The target is a WbqC-like protein from Porphyromonas.

Target sequence: MSSYTSRSLLSILMTLLSTAYFPPIQYFSKLYAASGGPVYLEAYESFVKQTYRSRCLIVEARGAQMLSIPVEHGTGRKQTIRELRLSSHGSWQRSHIQAIRTAYGPSPFFEYYWDDIEAELKRQWVHLWDLNLSMIELIASMIDLDICLRETSDYIAPTDSPDDWRYRIRPKHTEADPTFVAPPYYQPFALRHGFVPNASILDLLFNMGPEALIALHKSIVPPKQ

Starting minibinder sequence: MSKRLKKLMKALVKFAKQYASQHPGATLKMEFKDGYFYYEIYLPGDKTNPKFEGKVPLVEYKR

Computed backbone of the complex, before any changes:
């Protein structure tokens, strides 16, 4: 068993997240809870497949749909998430832009926000990290959420800290999060297929617009004490 | 009135209509006053407290 005597006190006290592609509302709830204080993004871990690091859940007329960014697979040499390159194959940018446009074109605030998001998606991105960070900052600005994102300077070993979210916000096998409740909000197709909780922040943004920040506030459950 | 504000107004009208399709009787009030655009959306069961509200300056100010 590893000794905790040399563990940084910062790892116990910090909000620690992975990078994420158009992350779920739950992820943004941790940004909201930080109240403009520092939130650390783990820069030195290896990529974890089938997570929100490269996938996002959007909601369309037929239900939920997962979008996945193709990433390059390195061989031999260990590669950090910070260094992970996007695959140059296929037309994932066009495909994701088209899927988002189809899903959210009917949404009330799509035309209000979409041009800036589309322009950012169309840039020539090399690293997953840079794309994800740019999108998180753009959307935070759009919903008027004050954030302070910092990179970790070294790999932080997994901890039992309640604020280490790197492995707890995920598409499958979700653990209970006693500090988060999926907020109710308007979804255009909810009468057709039911409300889809904890979708991408895009779903909240395009459907609630200026009220997105209030919905994030309602998603916070204070720790019991 | 800025192009950005016009887009927001269109979006708010669209939101109110779509919200009302799921909550019949919801109403939208909008007002331009004192350099701001105000909006309120009410549910049919509460004419005193808006379900959604906000205000937006009519021009953006630079520091």
């Amino acid at each position: 068993m590893s000794s905790y005597t040399s563990r940084s006190l910062l790892s116990i006290l910090m909000t620690l997240l992975s990078t994420a592609y158009f992350p779920p509302i739950q992820y943004f709830s941790k940004l909201y809870a930080a109240s403009g204080g520092p939130v650390y993004l783990e820069a030195y871990e290896s990529f974890v497949k089938q997570t929100y690091r490269s996938r996002c859940l959007i909601v369309e007329a037929r239900g939920a749909q997962m979008l996945s960014i193709p990433v390059e697979h390195g061989t031999g040499r260990k590669q950090t998430i910070r260094e992970l390159r996007l695959s140059s194959h296929g037309s994932w940018q066009r495909s994701h832009i088209q899927a988002i446009r189809t899903a959210y074109g009917p949404s009330p605030f799509f035309e209000y926000y979409w041009d800036d998001i589309e322009a950012e998606l169309k840039r020539q991105w090399v690293h997953l990290w840079d794309l994800n960070l740019s999108m998180i900052e753009l959307i935070a600005s759009m919903i008027d959420l004050d954030i302070c994102l910092r990179e970790t300077s070294d790999y932080i070993a997994p901890t039992d800290s309640p604020d280490d979210w790197r492995y707890r916000i995920r598409p499958k096998h979700t653990e209970a999060d006693p500090t988060f409740v999926a907020p109710p909000y308007y979804q255009p197709f909810a009468l057709r297929h039911g409300f889809v909780p904890n979708a991408s922040i895009l779903d909240l943004l395009f459907n609630m617009g200026p009220e997105a920040l209030i919905a994030l506030h309602k998603s916070i459950v204070p720790p019991k004490q | 009135m800025s192009k950005r504000l016009k887009k927001l107004m269109k979006a708010l009208v669209k939101f109110a209509k779509q919200y009302a399709s799921q909550h019949p009787g919801a109403t939208l009030k909008m007002e331009f006053k004192d350099g701001y655009f105000y909006y309120e959306i009410y549910l049919p069961g509460d004419k005193t407290n808006p379900k959604f509200e906000g205000k937006v300056p009519l021009v953006e100010y630079k520091r």

All structures and changes in binding described here are computed predictions, not measurements.

## Candidate 1: positions 12 and 21

L12K with S21A ranks better than the starting design and becomes the baseline, the design on which further mutations are made. In the binder's first helix, Lys12 lies against target Phe109 as leucine did, plausibly through its hydrocarbon stem. Position 21 makes no lasting contact either way, and binder Lys14 and Phe52 lose contacts, so the interface does not explain the gain.

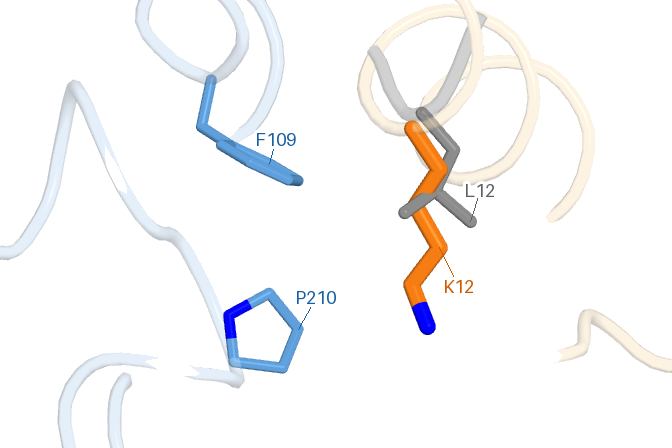
L12K beside target Phe109 and Pro210, with the old side chain gray, the new one orange and target residues blue. In every panel, a dashed line is a polar contact in that particular model; the text follows the consensus of the predictions, so the two can differ.

## Candidate 2: positions 4 and 15

R4Y with F15I ranks far worse. In the baseline helix, Arg4 hydrogen-bonds to target Tyr112, while Phe15 nestles among target Pro108, Phe109, Tyr186 and Met208. The mutant cannot be placed reliably, perhaps because the smaller, branched isoleucine fills this hydrophobic patch poorly, though losing arginine may also matter.

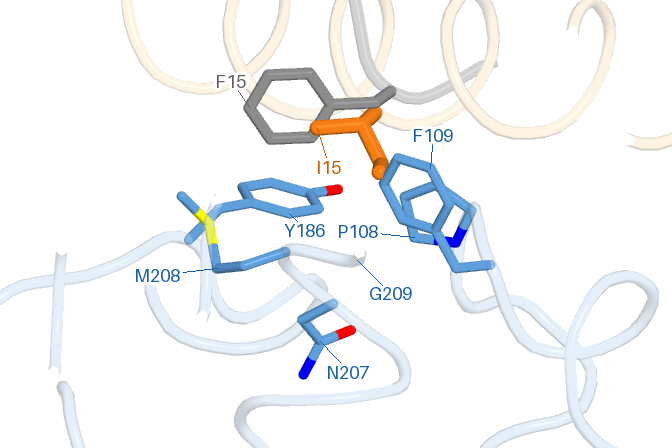
F15I overlaid on the baseline pose, near target Pro108, Phe109, Tyr186 and Met208.

## Candidate 3: positions 39 and 61

Y39W and Y61K together rank worse. Neither binder position, 39 in the second strand or 61 in a loop, steadily touches the target before or after. Binder Lys7 loses a hydrogen bond to the backbone of target Glu111, but the cause of the decline is unclear.

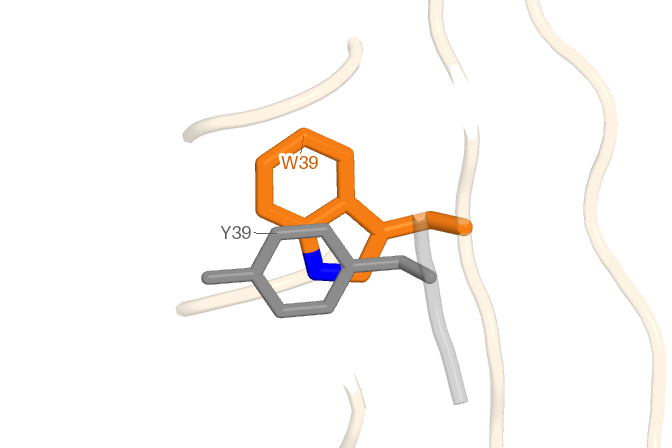
Y39W, with no target residue near enough to draw.

## Candidate 4: positions 18 and 19

With Q18M and Y19K, the design ranks better, and both mutations join the baseline. On the helix, Met18 gives up glutamine's hydrogen bonds to target Tyr186 and the Pro106 backbone, but stays against Pro108 and Tyr186 and reaches Pro188. These rings may suit a nonpolar neighbor. Binder Lys19 rests on Tyr186 as tyrosine did.

Elsewhere, binder Tyr61 now engages target Tyr112 and binder Val56 meets target Glu211, while binder Phe52 leaves target Met208. The benefit may therefore extend beyond the mutated sites.

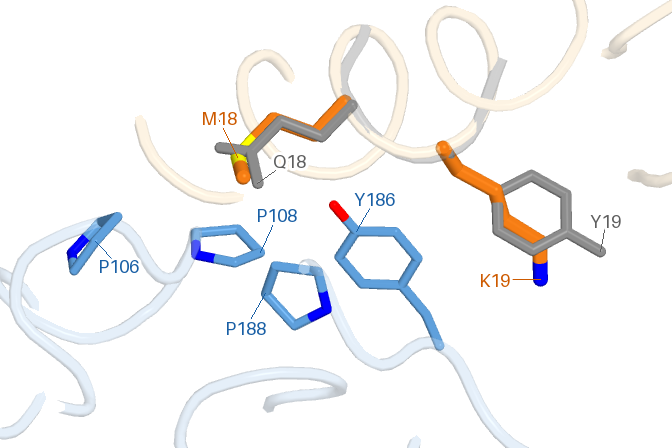
Q18M and Y19K with target Pro106, Pro108, Tyr186 and Pro188.

## Candidate 5: positions 4 and 60

R4V plus E60Y ranks far worse. Binder Arg4, on the helix, and Glu60, in the loop, only graze target Tyr112 in the baseline, yet the mutant has no dependable predicted placement. Such faint contacts do not account for so large a drop.

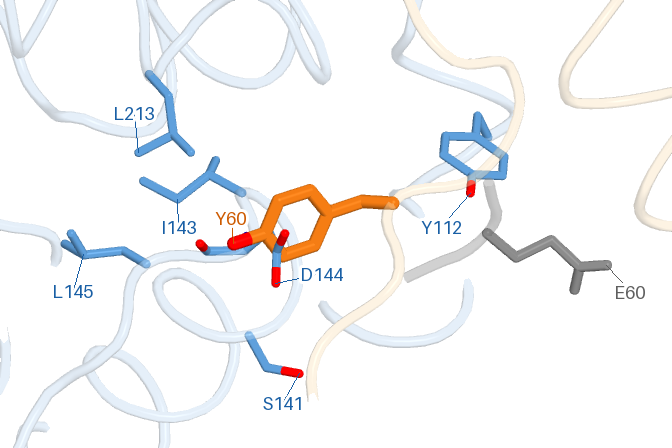
E60Y overlaid on the baseline pose, near target Tyr112, Ser141 and Asp144.

## Candidate 6: positions 39 and 60

The pair Y39F and E60R ranks far worse. In this baseline, binder Tyr39 hydrogen-bonds to target Glu211, whereas phenylalanine lacks the hydroxyl and loses contact. Binder Arg60 merely brushes target Tyr112, as glutamate did. The missing bond is a plausible cause, but the charge reversal could contribute.

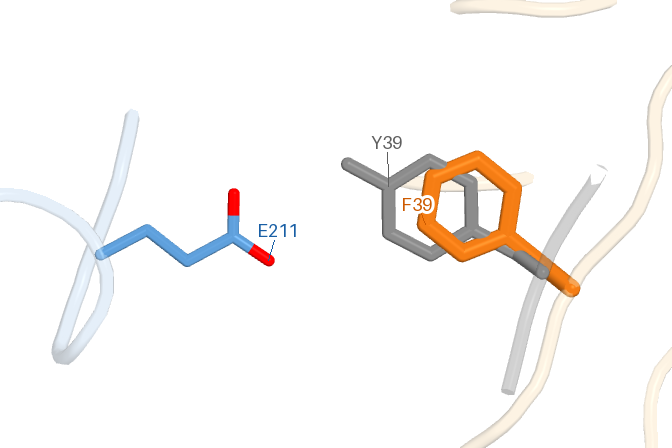
Y39F beside target Glu211.

## Candidate 7: positions 7 and 8

Combining K7Q and L8E gives a design that ranks far worse. Both baseline helix residues lean on target Tyr112, with binder Lys7 also forming a salt bridge to target Asp115 and binder Leu8 touching target Pro210. Removing the charge pair while putting a carboxylate in nonpolar surroundings may explain why no convincing complex emerges.

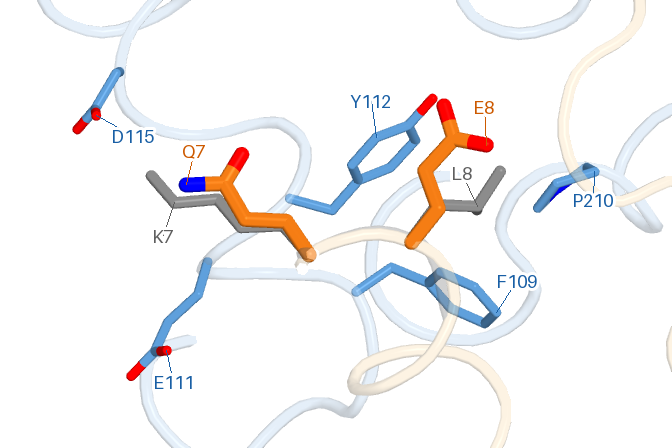
K7Q and L8E overlaid on the baseline pose, near target Tyr112, Asp115 and Pro210.

## Candidate 8: positions 4 and 15

R4V with F15I ranks far worse. Binder Arg4 has only a glancing contact with target Tyr112, whereas binder Phe15 fills the hydrophobic patch, and the mutant's placement is uncertain. The lost ring is a tempting explanation, but R4V also appears in candidate 5, so neither mutation can be blamed alone.

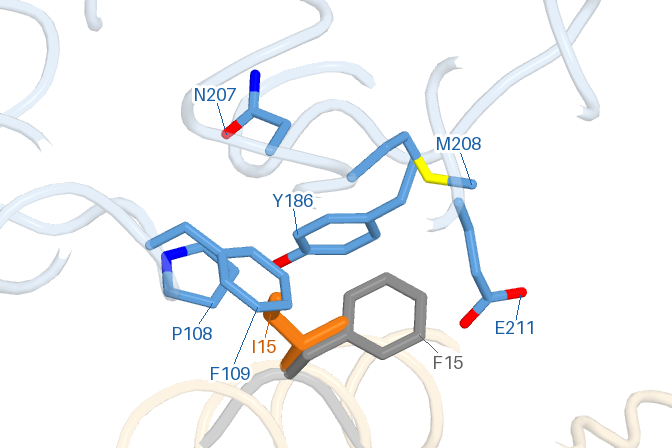
F15I superimposed on the baseline pose, with target Pro108, Phe109, Tyr186 and Met208.

## Candidate 9: positions 8 and 11

Carrying L8F and A11L, this candidate ranks far worse. The baseline helix sets Leu8 against target Tyr112 and Pro210, and its Ala11 against target Phe109. Both replacements are hydrophobic but larger, and no reliable arrangement is found, suggesting little spare room along this face.

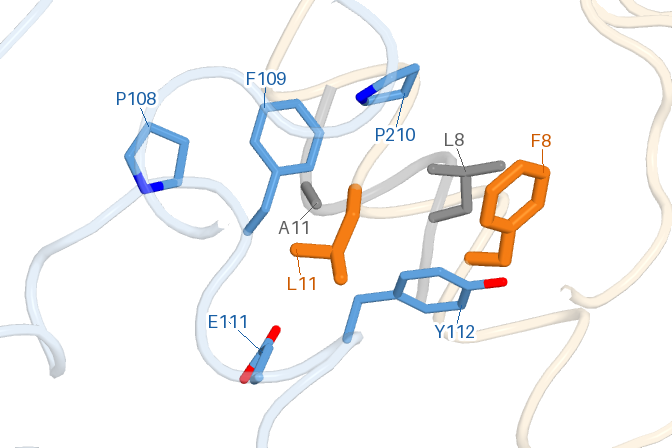
L8F and A11L near target Phe109, Tyr112 and Pro210.

## Candidate 10: positions 61 and 62

Y61S together with K62E ranks far worse. In the baseline loop, Tyr61 sits among target Tyr112, Tyr113, Asp116 and Met142, hydrogen-bonding to Asp116 and, through its backbone, to Tyr112. Serine keeps only a faint touch on Tyr112. Binder Glu62 loses the backbone hydrogen bond that lysine made to target Ser141. The loop appears to be an anchor that these mutations release.

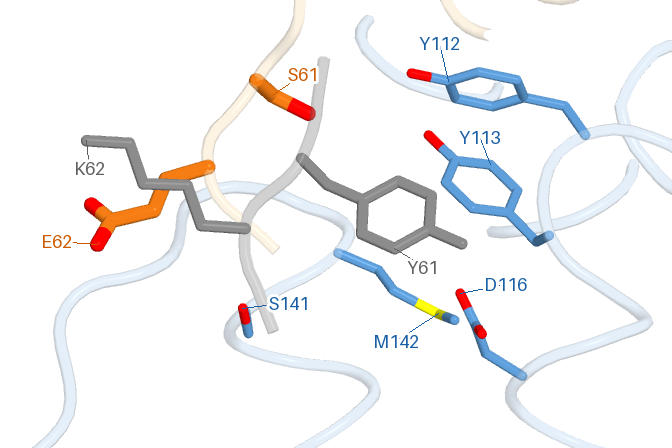
Y61S and K62E with target Tyr112, Tyr113, Asp116, Ser141 and Met142.

## Candidate 11: positions 22 and 60

With Q22H and E60R, the binder ranks worse. On its helix, His22 retains glutamine's contacts with target Tyr186 and Leu191 and the hydrogen bond to the Pro188 backbone, but loses the bond to the Gln187 backbone. A flexible amide may fit this target loop better than a ring. However, binder Leu8 also leaves target Pro210, and Arg60, though hardly touching the target, may share responsibility.

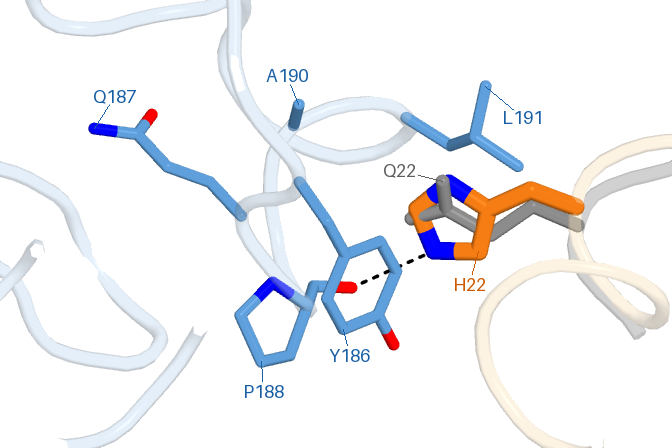
Q22H beside target Tyr186, Gln187, Pro188 and Leu191.

## Candidate 12: positions 60 and 61

E60R paired with Y61F ranks far worse. Binder Phe61 still meets target Tyr112 and Met142, but loses tyrosine's hydrogen bonds and its contacts with Tyr113 and Asp116. Binder Arg60 finds no steady partner. This suggests that the hydroxyl helps seat the loop, although its effect is not isolated.

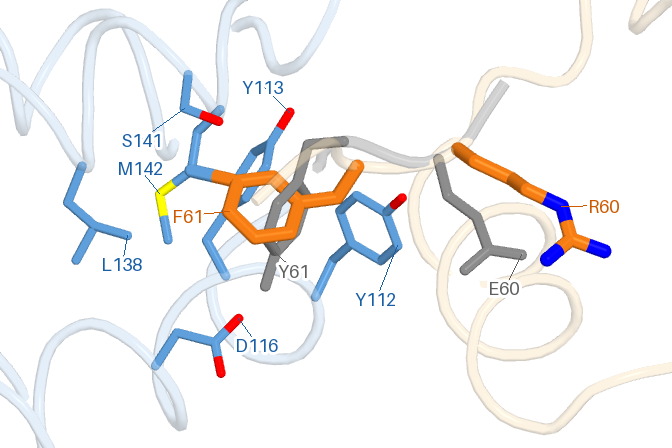
E60R and Y61F with target Tyr112, Tyr113, Asp116 and Met142.

## Candidate 13: positions 8 and 22

The combination of L8S and Q22M ranks far worse. Serine is probably too small and polar to replace binder Leu8 against target Tyr112 and Pro210, and methionine cannot reproduce the side-chain hydrogen bonds from binder Gln22 to the target backbone. Either loss could explain why the mutant has no trustworthy placement.

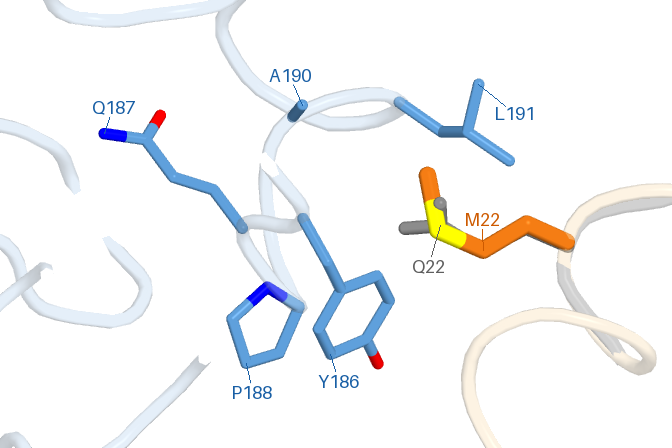
Q22M overlaid on the baseline pose, near target Tyr186, Gln187, Pro188 and Leu191.

## Candidate 14: positions 15 and 22

F15E and Q22K yield a candidate that ranks far worse. Binder Phe15 and Gln22 both adjoin target Tyr186 in the baseline, but neither charged replacement holds any steady contact. The binder shifts, and its Lys19, Val56 and Tyr61 lose interactions too. Charged groups likely suit these largely nonpolar sites poorly.

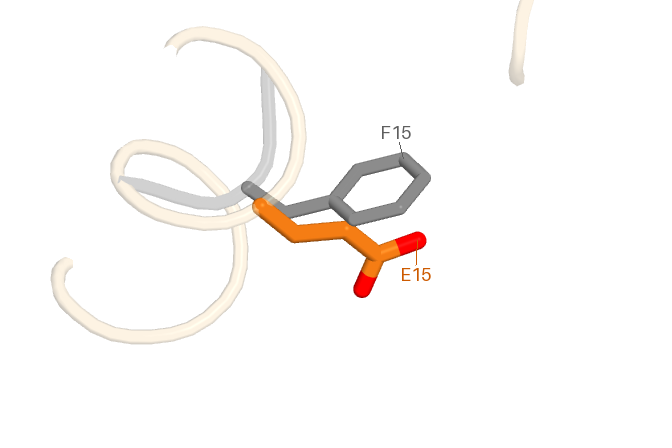
F15E with the baseline binder laid onto the new pose and no target residue near enough to draw.

## Candidate 15: positions 12 and 19

K12L with K19R ranks better and becomes the baseline. On the helix, the restored Leu12 touches target Phe109 but lacks lysine's contact with Pro210, while binder Arg19 takes over against target Tyr186. Arginine's flat guanidinium group may suit that ring, though the contacts do not reveal which mutation helps.

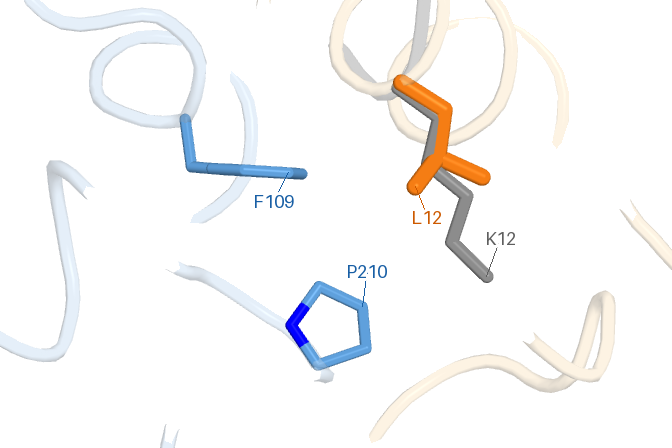
K12L beside target Phe109 and Pro210.

## The resulting design and the target's preferences

Candidate 15 is the best overall and ranks far better than the start in predicted binding. It carries Q18M, Y19R and S21A, and its interface is modelled with confidence.

Final sequence: MSKRLKKLMKALVKFAKMRAAQHPGATLKMEFKDGYFYYEIYLPGDKTNPKFEGKVPLVEYKR

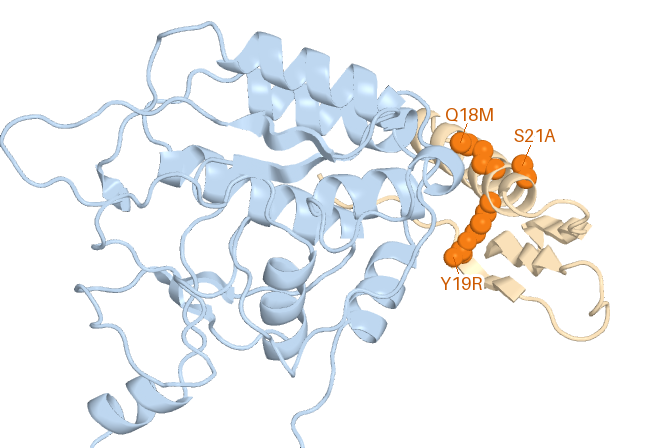
The final complex, with the target pale blue, the binder pale orange and side chains that differ from the start as orange spheres.

The predictions favor a binder helix with a closely fitted nonpolar face. Its Leu8, small Ala11 and Leu12 cover target Phe109, Tyr112 and Pro210, while its aromatic Phe15 and flexible Met18 cover the patch around target Pro108 and Tyr186. Position 12 also accommodates lysine. Polar binder residues flank this face: Lys7 pairs with target Asp115, Arg19 rests on target Tyr186, and the Gln22 amide bonds to the target backbone at Gln187 and Pro188.

Beyond the helix, the predictions favor tyrosines at binder positions 39 and 61, hydrogen-bonded to target Glu211 and Asp116 respectively, and retaining binder Arg4, Glu60 and Lys62. They disfavor extra bulk at 8 and 11, polar residues at 8, replacing Phe15 or Gln22, and removing either tyrosine hydroxyl. Because every candidate changes two residues, each of these single-position preferences remains an inference.